# Changing a nanobody against an inositol monophosphatase family protein

The target is an inositol monophosphatase family protein from Nocardioidaceae.

Target sequence: MPLTTDAVMELMQSVAAEVITPRFRSLSQSQIHEKKPGDLVTVADREAEALLTRALQDAYPEAVILGEEHYAESPSLMGKFRAAGHGFTVDPVDGTKNFVNGSKDHAVMIAEVLDGVTVRGWIWQPEHGQAWVAERGGGVR

Starting nanobody, numbered sequentially along the chain: QVQLVESGGGLVQPGRSLRLSCAASGYTIRFFTLAWYRQAPGKQRELVASIGPGGDTNYADSVKGRFTISRDNGKNTVYLQMNSLKPEDTAVYYCNVKGSDYWGQGTQVTVSS

The predicted pose of the binder on its target:
Amino acid sequence: MPLTTDAVMELMQSVAAEVITPRFRSLSQSQIHEKKPGDLVTVADREAEALLTRALQDAYPEAVILGEEHYAESPSLMGKFRAAGHGFTVDPVDGTKNFVNGSKDHAVMIAEVLDGVTVRGWIWQPEHGQAWVAERGGGVR
Amino acid sequence: QVQLVESGGGLVQPGRSLRLSCAASGYTIRFFTLAWYRQAPGKQRELVASIGPGGDTNYADSVKGRFTISRDNGKNTVYLQMNSLKPEDTAVYYCNVKGSDYWGQGTQVTVSS
């Protein structure tokens, strides 16, 4: 296991501090895009996804990293993800509408999947300072 | 492939200084805590200093005020400035990305008159 559960949480927290938190209640209109009616994306989402994806890919060269925005641009990624024995899902700003509207209720979310089974999960809420991690066979904390 | 390479060790007299470097490749250190450890012959490896992604530092009591850890994310490198060296600082020094399997091969520091 190249990265411990705590190291992945540190990655999420440090990426959020660099590219998500500074934009909370500080986005210009040009930094917010509507992909479809009601489906928003911001510069924070795109940058956080890219940084998280690169860091996970460097640590797990054989894993498929399924990022929300990358999947939207390349739908075949889901097939590769399902075919791989090991992968991660990345939702860099779960609750983008809340984020755009200045609500603290948004989160960074990552899940690790091994052979179709979720084996680790992470949730970081930067504006609440709340972190949750779960491991298969362990409790949530 | 992830590599960590330490350098800057050597033989020095007590009271002198050394600066260790740890260059990482194949992996960005930018978002992680980096640490220096040391291991003297016949002893367990001990934490010397750590530096978080936000710059927060922590030091072993035996080196506080003498050693300074720093990082340069643009060079993907972490440093340990070791001042006022003592014979008891003699050890192999290793860098590590905290919470990972990534360790360097170590660099020898020998402090002897």

Every structure and outcome here is a computer prediction, and none has been measured in a laboratory.

## Step 1: Tyr27 to Arg

Q: Tyr27, in the binder's CDR1 loop, rests against the target's Ala59. Does changing it to Arg favour or disfavour binding?

A: It strongly favours predicted binding, and this design becomes the current lead. Arg27 lies near the target's Arg54, a pairing of like charges that does not explain the gain. The benefit may be indirect: the binder's Thr28 now meets the target's Arg54 and Ala55, and the binder's Phe31 reaches the target's Glu18.

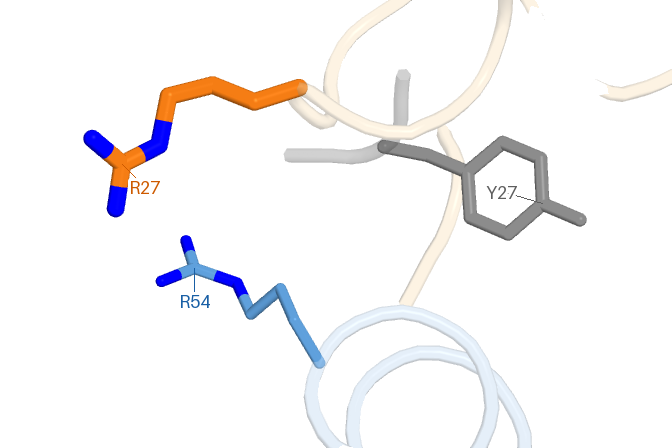
Tyr27 to Arg near the target's Arg54, with the old binder laid onto the new pose, the old side chain in gray, the new in orange and the target in blue. Only one of the repeated predictions is pictured each time, with dashes for its possible hydrogen bonds; the discussion ignores those that don't recur across predictions.

## Step 2: Phe31 to Tyr

Q: Phe31 in CDR1 nestles among the target's Leu11, Ser14, Val15, Glu18 and Leu51, and its backbone hydrogen-bonds to Ser14. Does binding survive a change to Tyr intact?

A: No, it is predicted to weaken greatly. Tyr31 keeps the same contacts, but the binder's Thr28 comes away from the target's Arg54 and Ala55. Fitting a hydroxyl into this largely hydrophobic patch may shift the loop.

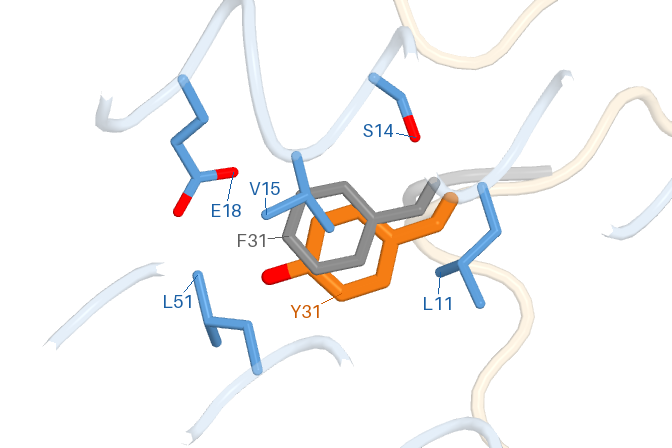
Phe31 to Tyr among the target's Leu11, Ser14, Val15, Glu18 and Leu51.

## Step 3: Tyr102 to Gln

Q: Tyr102, in the binder's CDR3 loop, only grazes the target's Ala59. Is changing it to Gln bad news for binding?

A: Yes, the prediction is very bad news. The binder can no longer be placed reliably on the target. A large ring may support this part of the interface in a way that a flexible, polar amide cannot.

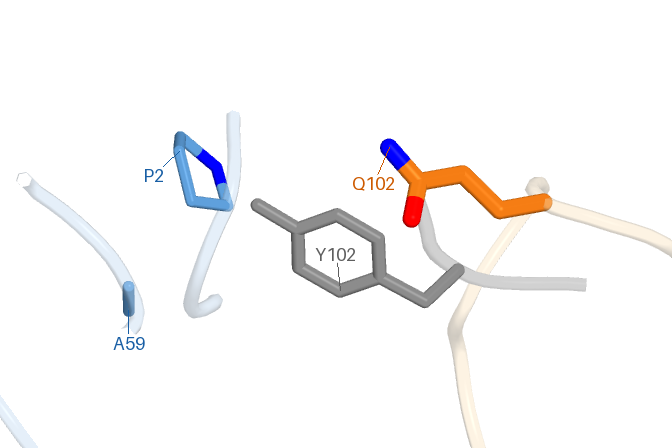
Tyr102 to Gln, with the target's Pro2 and Ala59.

## Step 4: Tyr102 to Phe

Q: The same Tyr102, in faint contact with the target's Ala59, changes to Phe. Does the target get a stronger partner than the current lead?

A: Yes, a stronger predicted partner, so Phe102 joins Arg27 in the current lead. The ring sits against the target's Pro2 and Ala59, nonpolar neighbours that probably suit it better without the hydroxyl. The binder's Val2 gains contact with the target's Asp58, and the binder's Asp101 with the target's Met1, although Phe32 in CDR1 leaves the target's Ala7.

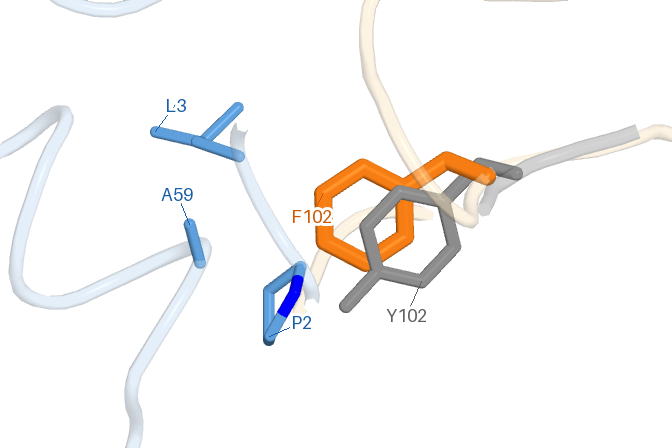
Tyr102 to Phe, with the target's Pro2, Leu3 and Ala59.

## Step 5: Phe31 to Tyr

Q: With Phe102 in place, the binder's Phe31 still lies among the target's Leu11, Ser14, Val15, Glu18 and Leu51. Is Tyr a favourable change in this setting?

A: No, it is computed to be unfavourable, and Phe31 stays. Tyr31 retains those contacts and adds a hydrogen bond to the target's Glu18, so the contacts alone do not explain the loss. The new bond may fail to repay the cost of taking water away from the hydroxyl.

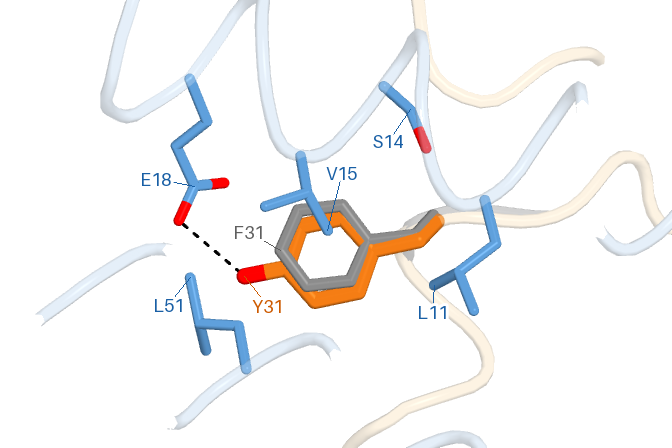
Phe31 to Tyr, with the target's Leu11, Ser14, Val15, Glu18 and Leu51.

## Step 6: Gly26 to Lys

Q: Gly26 in CDR1 just brushes the target's Asp58. Does changing it to Lys favour or disfavour binding?

A: It strongly disfavours predicted binding. Despite its opposite charge, Lys26 only skims Asp58 and forms no salt bridge. The binder's Val2, Thr28 and Asp101 lose their packing against the target's Asp58, Arg54 and Met1, respectively. The long side chain seems to unsettle the fit while offering nothing in return.

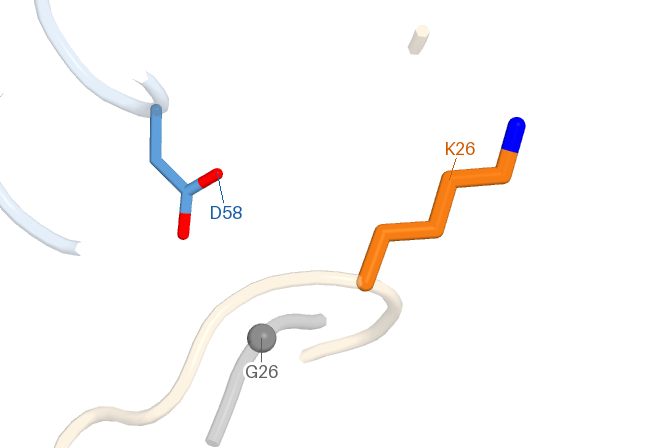
Gly26 to Lys, with the target's Asp58.

## Step 7: Gly26 to Arg

Q: The binder's Gly26, at the fringe of the target's Asp58, changes to Arg instead. Does binding survive intact?

A: No, it is expected to weaken. Arg26 finds no lasting contact with the target. The binder's Arg27 and the backbones of its Gln1 and Val2 engage Asp58, but Val2 and Thr28 lose their packing. As with Lys, a long positive side chain appears poorly placed to use the nearby acid.

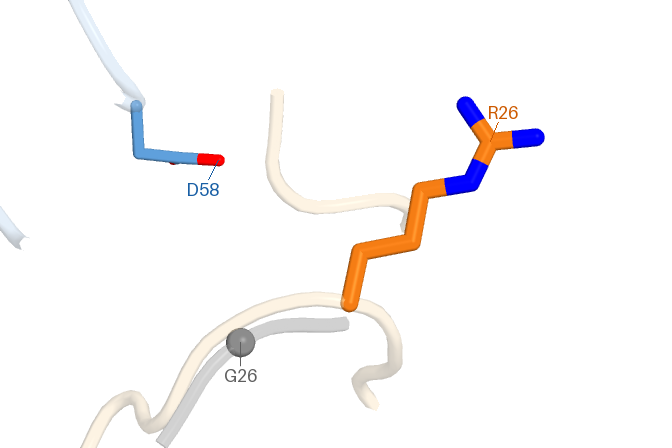
Gly26 to Arg, with the target's Asp58.

## Step 8: Lys98 to Asp

Q: Lys98 in CDR3 makes only glancing contact with the target's Ala7. Is reversing its charge with Asp bad news for binding?

A: Yes, very bad news in the prediction. The binder adopts a different pose, in which Asp98 forms a salt bridge with the target's Arg54 but also approaches the like-charged Asp58. Lys98 may help maintain the original orientation despite touching so little.

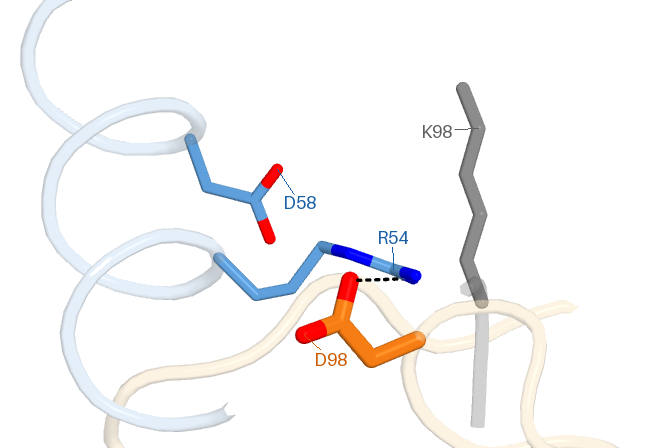
Lys98 to Asp, with the target's Arg54 and Asp58 and the old binder laid onto the new pose.

## Step 9: Thr28 to Ser

Q: Thr28 in CDR1 leans on the target's Arg54 and Ala55. Does changing it to Ser give the target a stronger partner than the current lead?

A: No, a much weaker one is predicted. Ser28 merely grazes the target's Asp58. The binder's Val2 also leaves Asp58, and its Asp101 loses packing against the target's Met1 and a backbone hydrogen bond with Pro2. Threonine's extra methyl group probably helps seat the loop against this helix.

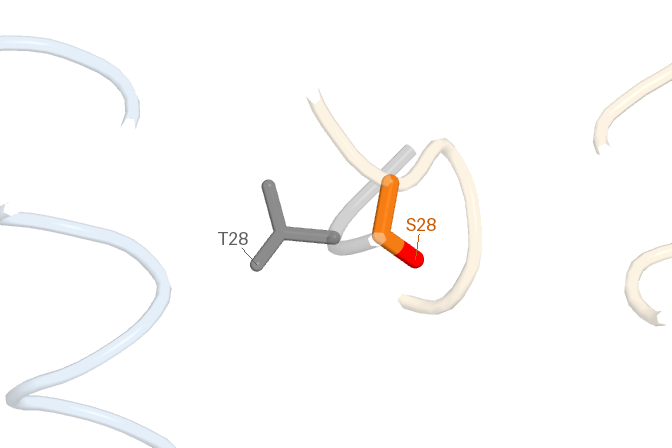
Thr28 to Ser, with the old binder laid onto the new pose and no target residue near enough to draw.

## Step 10: Phe32 to Tyr

Q: Phe32 in CDR1 presses against the target's Leu3 and Leu11. Is Tyr a favourable change?

A: No, it is modelled as highly unfavourable. Tyr32 keeps Leu11 but loses Leu3, while the binder's Val2 and Thr28 part from the target's Asp58 and Ala55, respectively. Leucine side chains offer a hydroxyl no hydrogen-bonding partner, which may push the ring out of position.

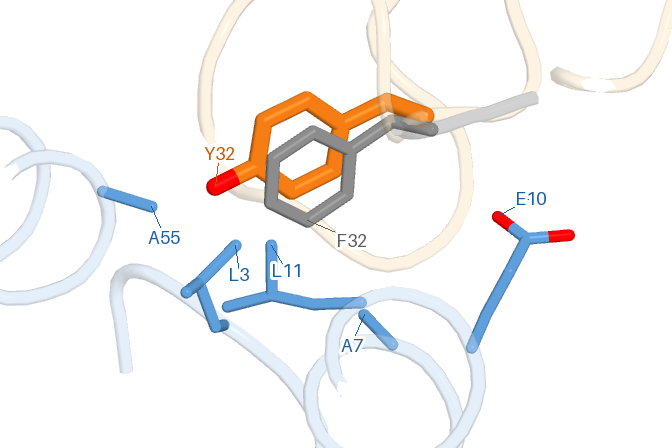
Phe32 to Tyr, with the target's Leu3, Ala7, Glu10, Leu11 and Ala55.

## Step 11: Asp101 to Gly

Q: Asp101 in CDR3 lies against the target's Met1 and Pro2. Its side chain hydrogen-bonds to the Met1 backbone, and its own backbone pairs with that of Pro2. Does changing it to Gly favour or disfavour binding?

A: It heavily disfavours computed binding. Gly101 hardly reaches Pro2, and the binder's Val2 and Thr28 lose their packing too. Removing the side chain and making the backbone more flexible probably loosens the hold on the start of the target chain.

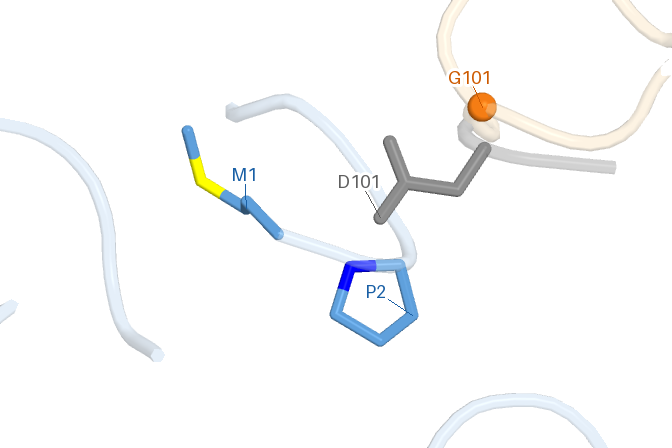
Asp101 to Gly, with the target's Met1 and Pro2.

## Step 12: Phe102 to His

Q: Phe102 in CDR3 contacts the target's Pro2 and Ala59. Does binding survive a change to His intact?

A: No, predicted binding weakens sharply, and no dependable pose emerges. His is aromatic, but smaller and more polar than Phe. Taken with the Gln and Tyr results, this suggests that the site prefers a fully nonpolar ring.

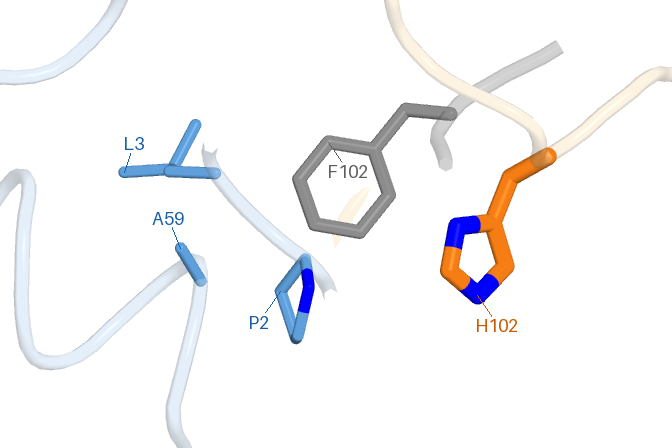
Phe102 to His, laid onto the earlier design's pose, with the target's Pro2, Leu3 and Ala59.

## Step 13: Phe31 to His

Q: The binder's Phe31 spans the target's Leu11, Ser14, Val15, Glu18 and Leu51. Is changing it to His bad news for binding?

A: Yes, it is predicted to be very bad news. His31 keeps Leu11, Ser14 and Val15 and hydrogen-bonds to Ser14, but loses Glu18 and Leu51. The binder's Phe32 regains the target's Ala7, while the binder's Val2 leaves the target's Asp58. The smaller, polar ring probably covers this patch too poorly.

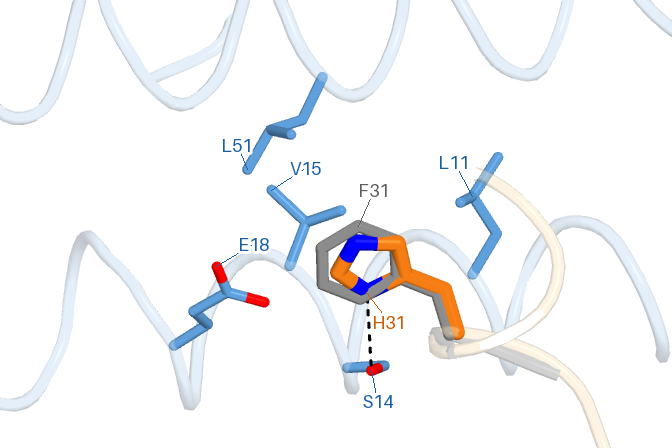
Phe31 to His, with the target's Leu11, Ser14, Val15, Glu18 and Leu51.

## Step 14: Gly99 to Pro

Q: The backbone of Gly99 in CDR3 hydrogen-bonds to both the backbone and the side chain of the target's Thr4. Does changing it to Pro give the target a stronger partner?

A: No, a far weaker one is expected, and the binder's position becomes uncertain. Proline lacks a backbone amide hydrogen and restricts how a loop can bend. Either property could disrupt the pairing with Thr4.

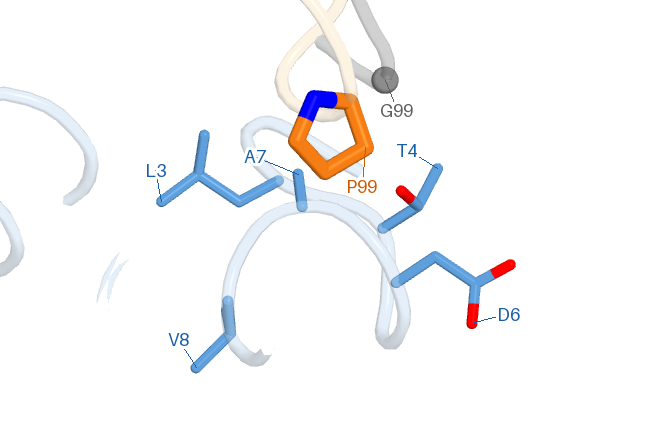
Gly99 to Pro, laid onto the earlier design's pose, with the target's Leu3, Thr4, Asp6, Ala7 and Val8.

## Step 15: Pro53 to Lys

Q: Pro53, in the binder's CDR2 loop, rests on the target's Glu10 and Ser14. Is Lys a favourable change?

A: No, it is predicted to be unfavourable. Lys53 trades that packing for a hydrogen bond to the backbone of the target's Ser14 and a salt bridge with Glu18. These polar links may be worth less than proline's compact fit and rigidity.

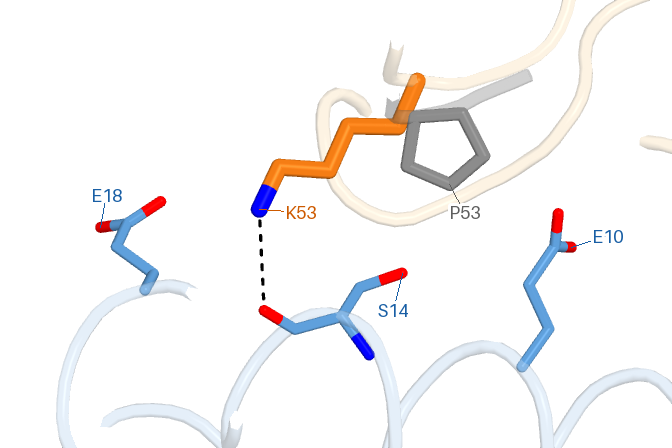
Pro53 to Lys, with the target's Glu10, Ser14 and Glu18.

## Step 16: Gly26 to Thr

Q: Gly26 in CDR1 still has only marginal contact with the target's Asp58. Does changing it to Thr favour or disfavour binding?

A: It favours predicted binding, and Thr26 enters the current lead. It sits against Asp58 and hydrogen-bonds to it. The binder's Thr28 now bonds to Asp58 as well, and its Phe32 recovers contact with the target's Ala7. A short side chain seems to put its donor where the acid can use it, which Lys and Arg do not.

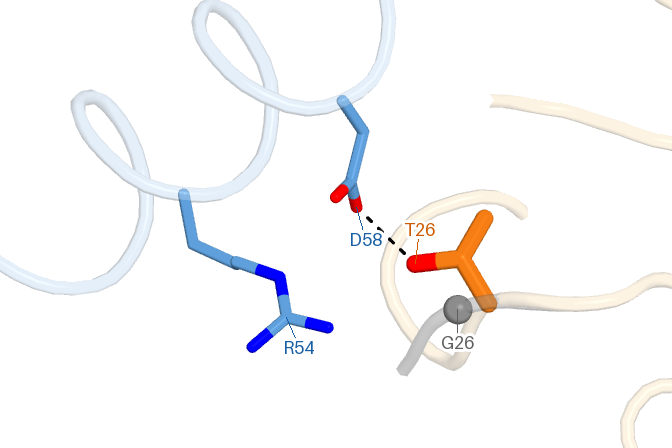
Gly26 to Thr, with the target's Arg54 and Asp58.

## Step 17: Arg30 to Gln

Q: Arg30 in CDR1 forms a salt bridge with the target's Glu18. Does binding survive a change to Gln intact?

A: Yes, predicted binding is about the same, and the current lead keeps Arg30. Gln30 only brushes Glu18, so the salt bridge appears to contribute little, perhaps because water competes for both charges.

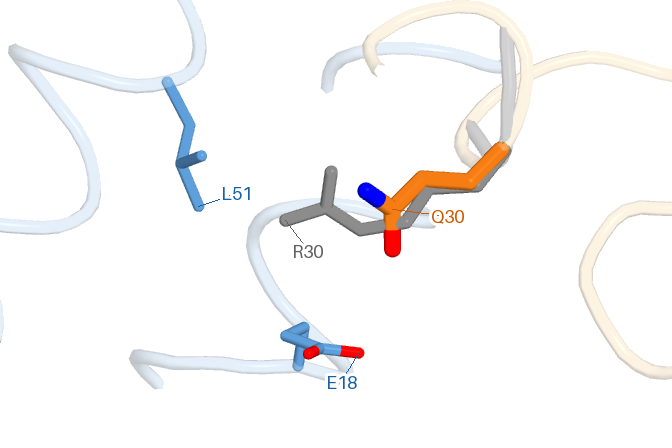
Arg30 to Gln, with the target's Glu18 and Leu51.

## The resulting design

The best design carries Gly26 to Thr, Tyr27 to Arg and Tyr102 to Phe. It is predicted to bind far better than the starting nanobody, with a confidently modelled interface.

Final sequence: QVQLVESGGGLVQPGRSLRLSCAASTRTIRFFTLAWYRQAPGKQRELVASIGPGGDTNYADSVKGRFTISRDNGKNTVYLQMNSLKPEDTAVYYCNVKGSDFWGQGTQVTVSS

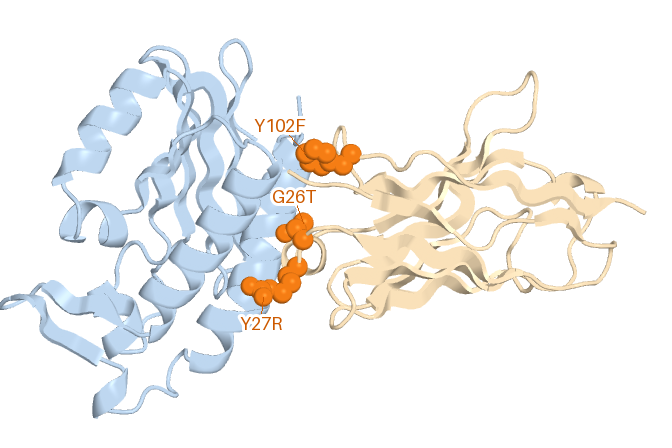
The whole final complex, with the target in pale blue, the binder in pale orange and the side chains that differ from the start as orange spheres.

## What this target wants from a binder

The predictions favour nonpolar rings at binder positions 31, 32 and 102. Phe31 covers the target's helical patch around Leu11, Val15 and Leu51, Phe32 meets its Leu3, Ala7 and Leu11, and Phe102 joins its Pro2 and Ala59. Tyr fares worse at each position, as does His at 31 and 102.

Near the target's Arg54, Ala55 and Asp58, they favour Thr at binder positions 26 and 28, combining close packing with hydrogen bonds to Asp58. Between them, Arg27 is preferred to Tyr, probably for its effect on the loop. In CDR3, they favour keeping Gly99 and Asp101, which hydrogen-bond along the target's Met1, Pro2 and Thr4. The binder's Thr33 hydrogen-bonds to the target's Glu10, but no alternative is tested there.

The predictions argue against long positive side chains at binder position 26, Lys in place of Pro53, Asp at 98, Pro at 99 and Gln at 102, and against trimming Thr28 or Asp101. Salt bridges appear to offer little here: the designs that gain one at 53 or 98 fare worse, and losing the one at 30 hardly matters. Snug nonpolar packing and hydrogen bonds from short side chains and the backbone are the better guide to predicted binding.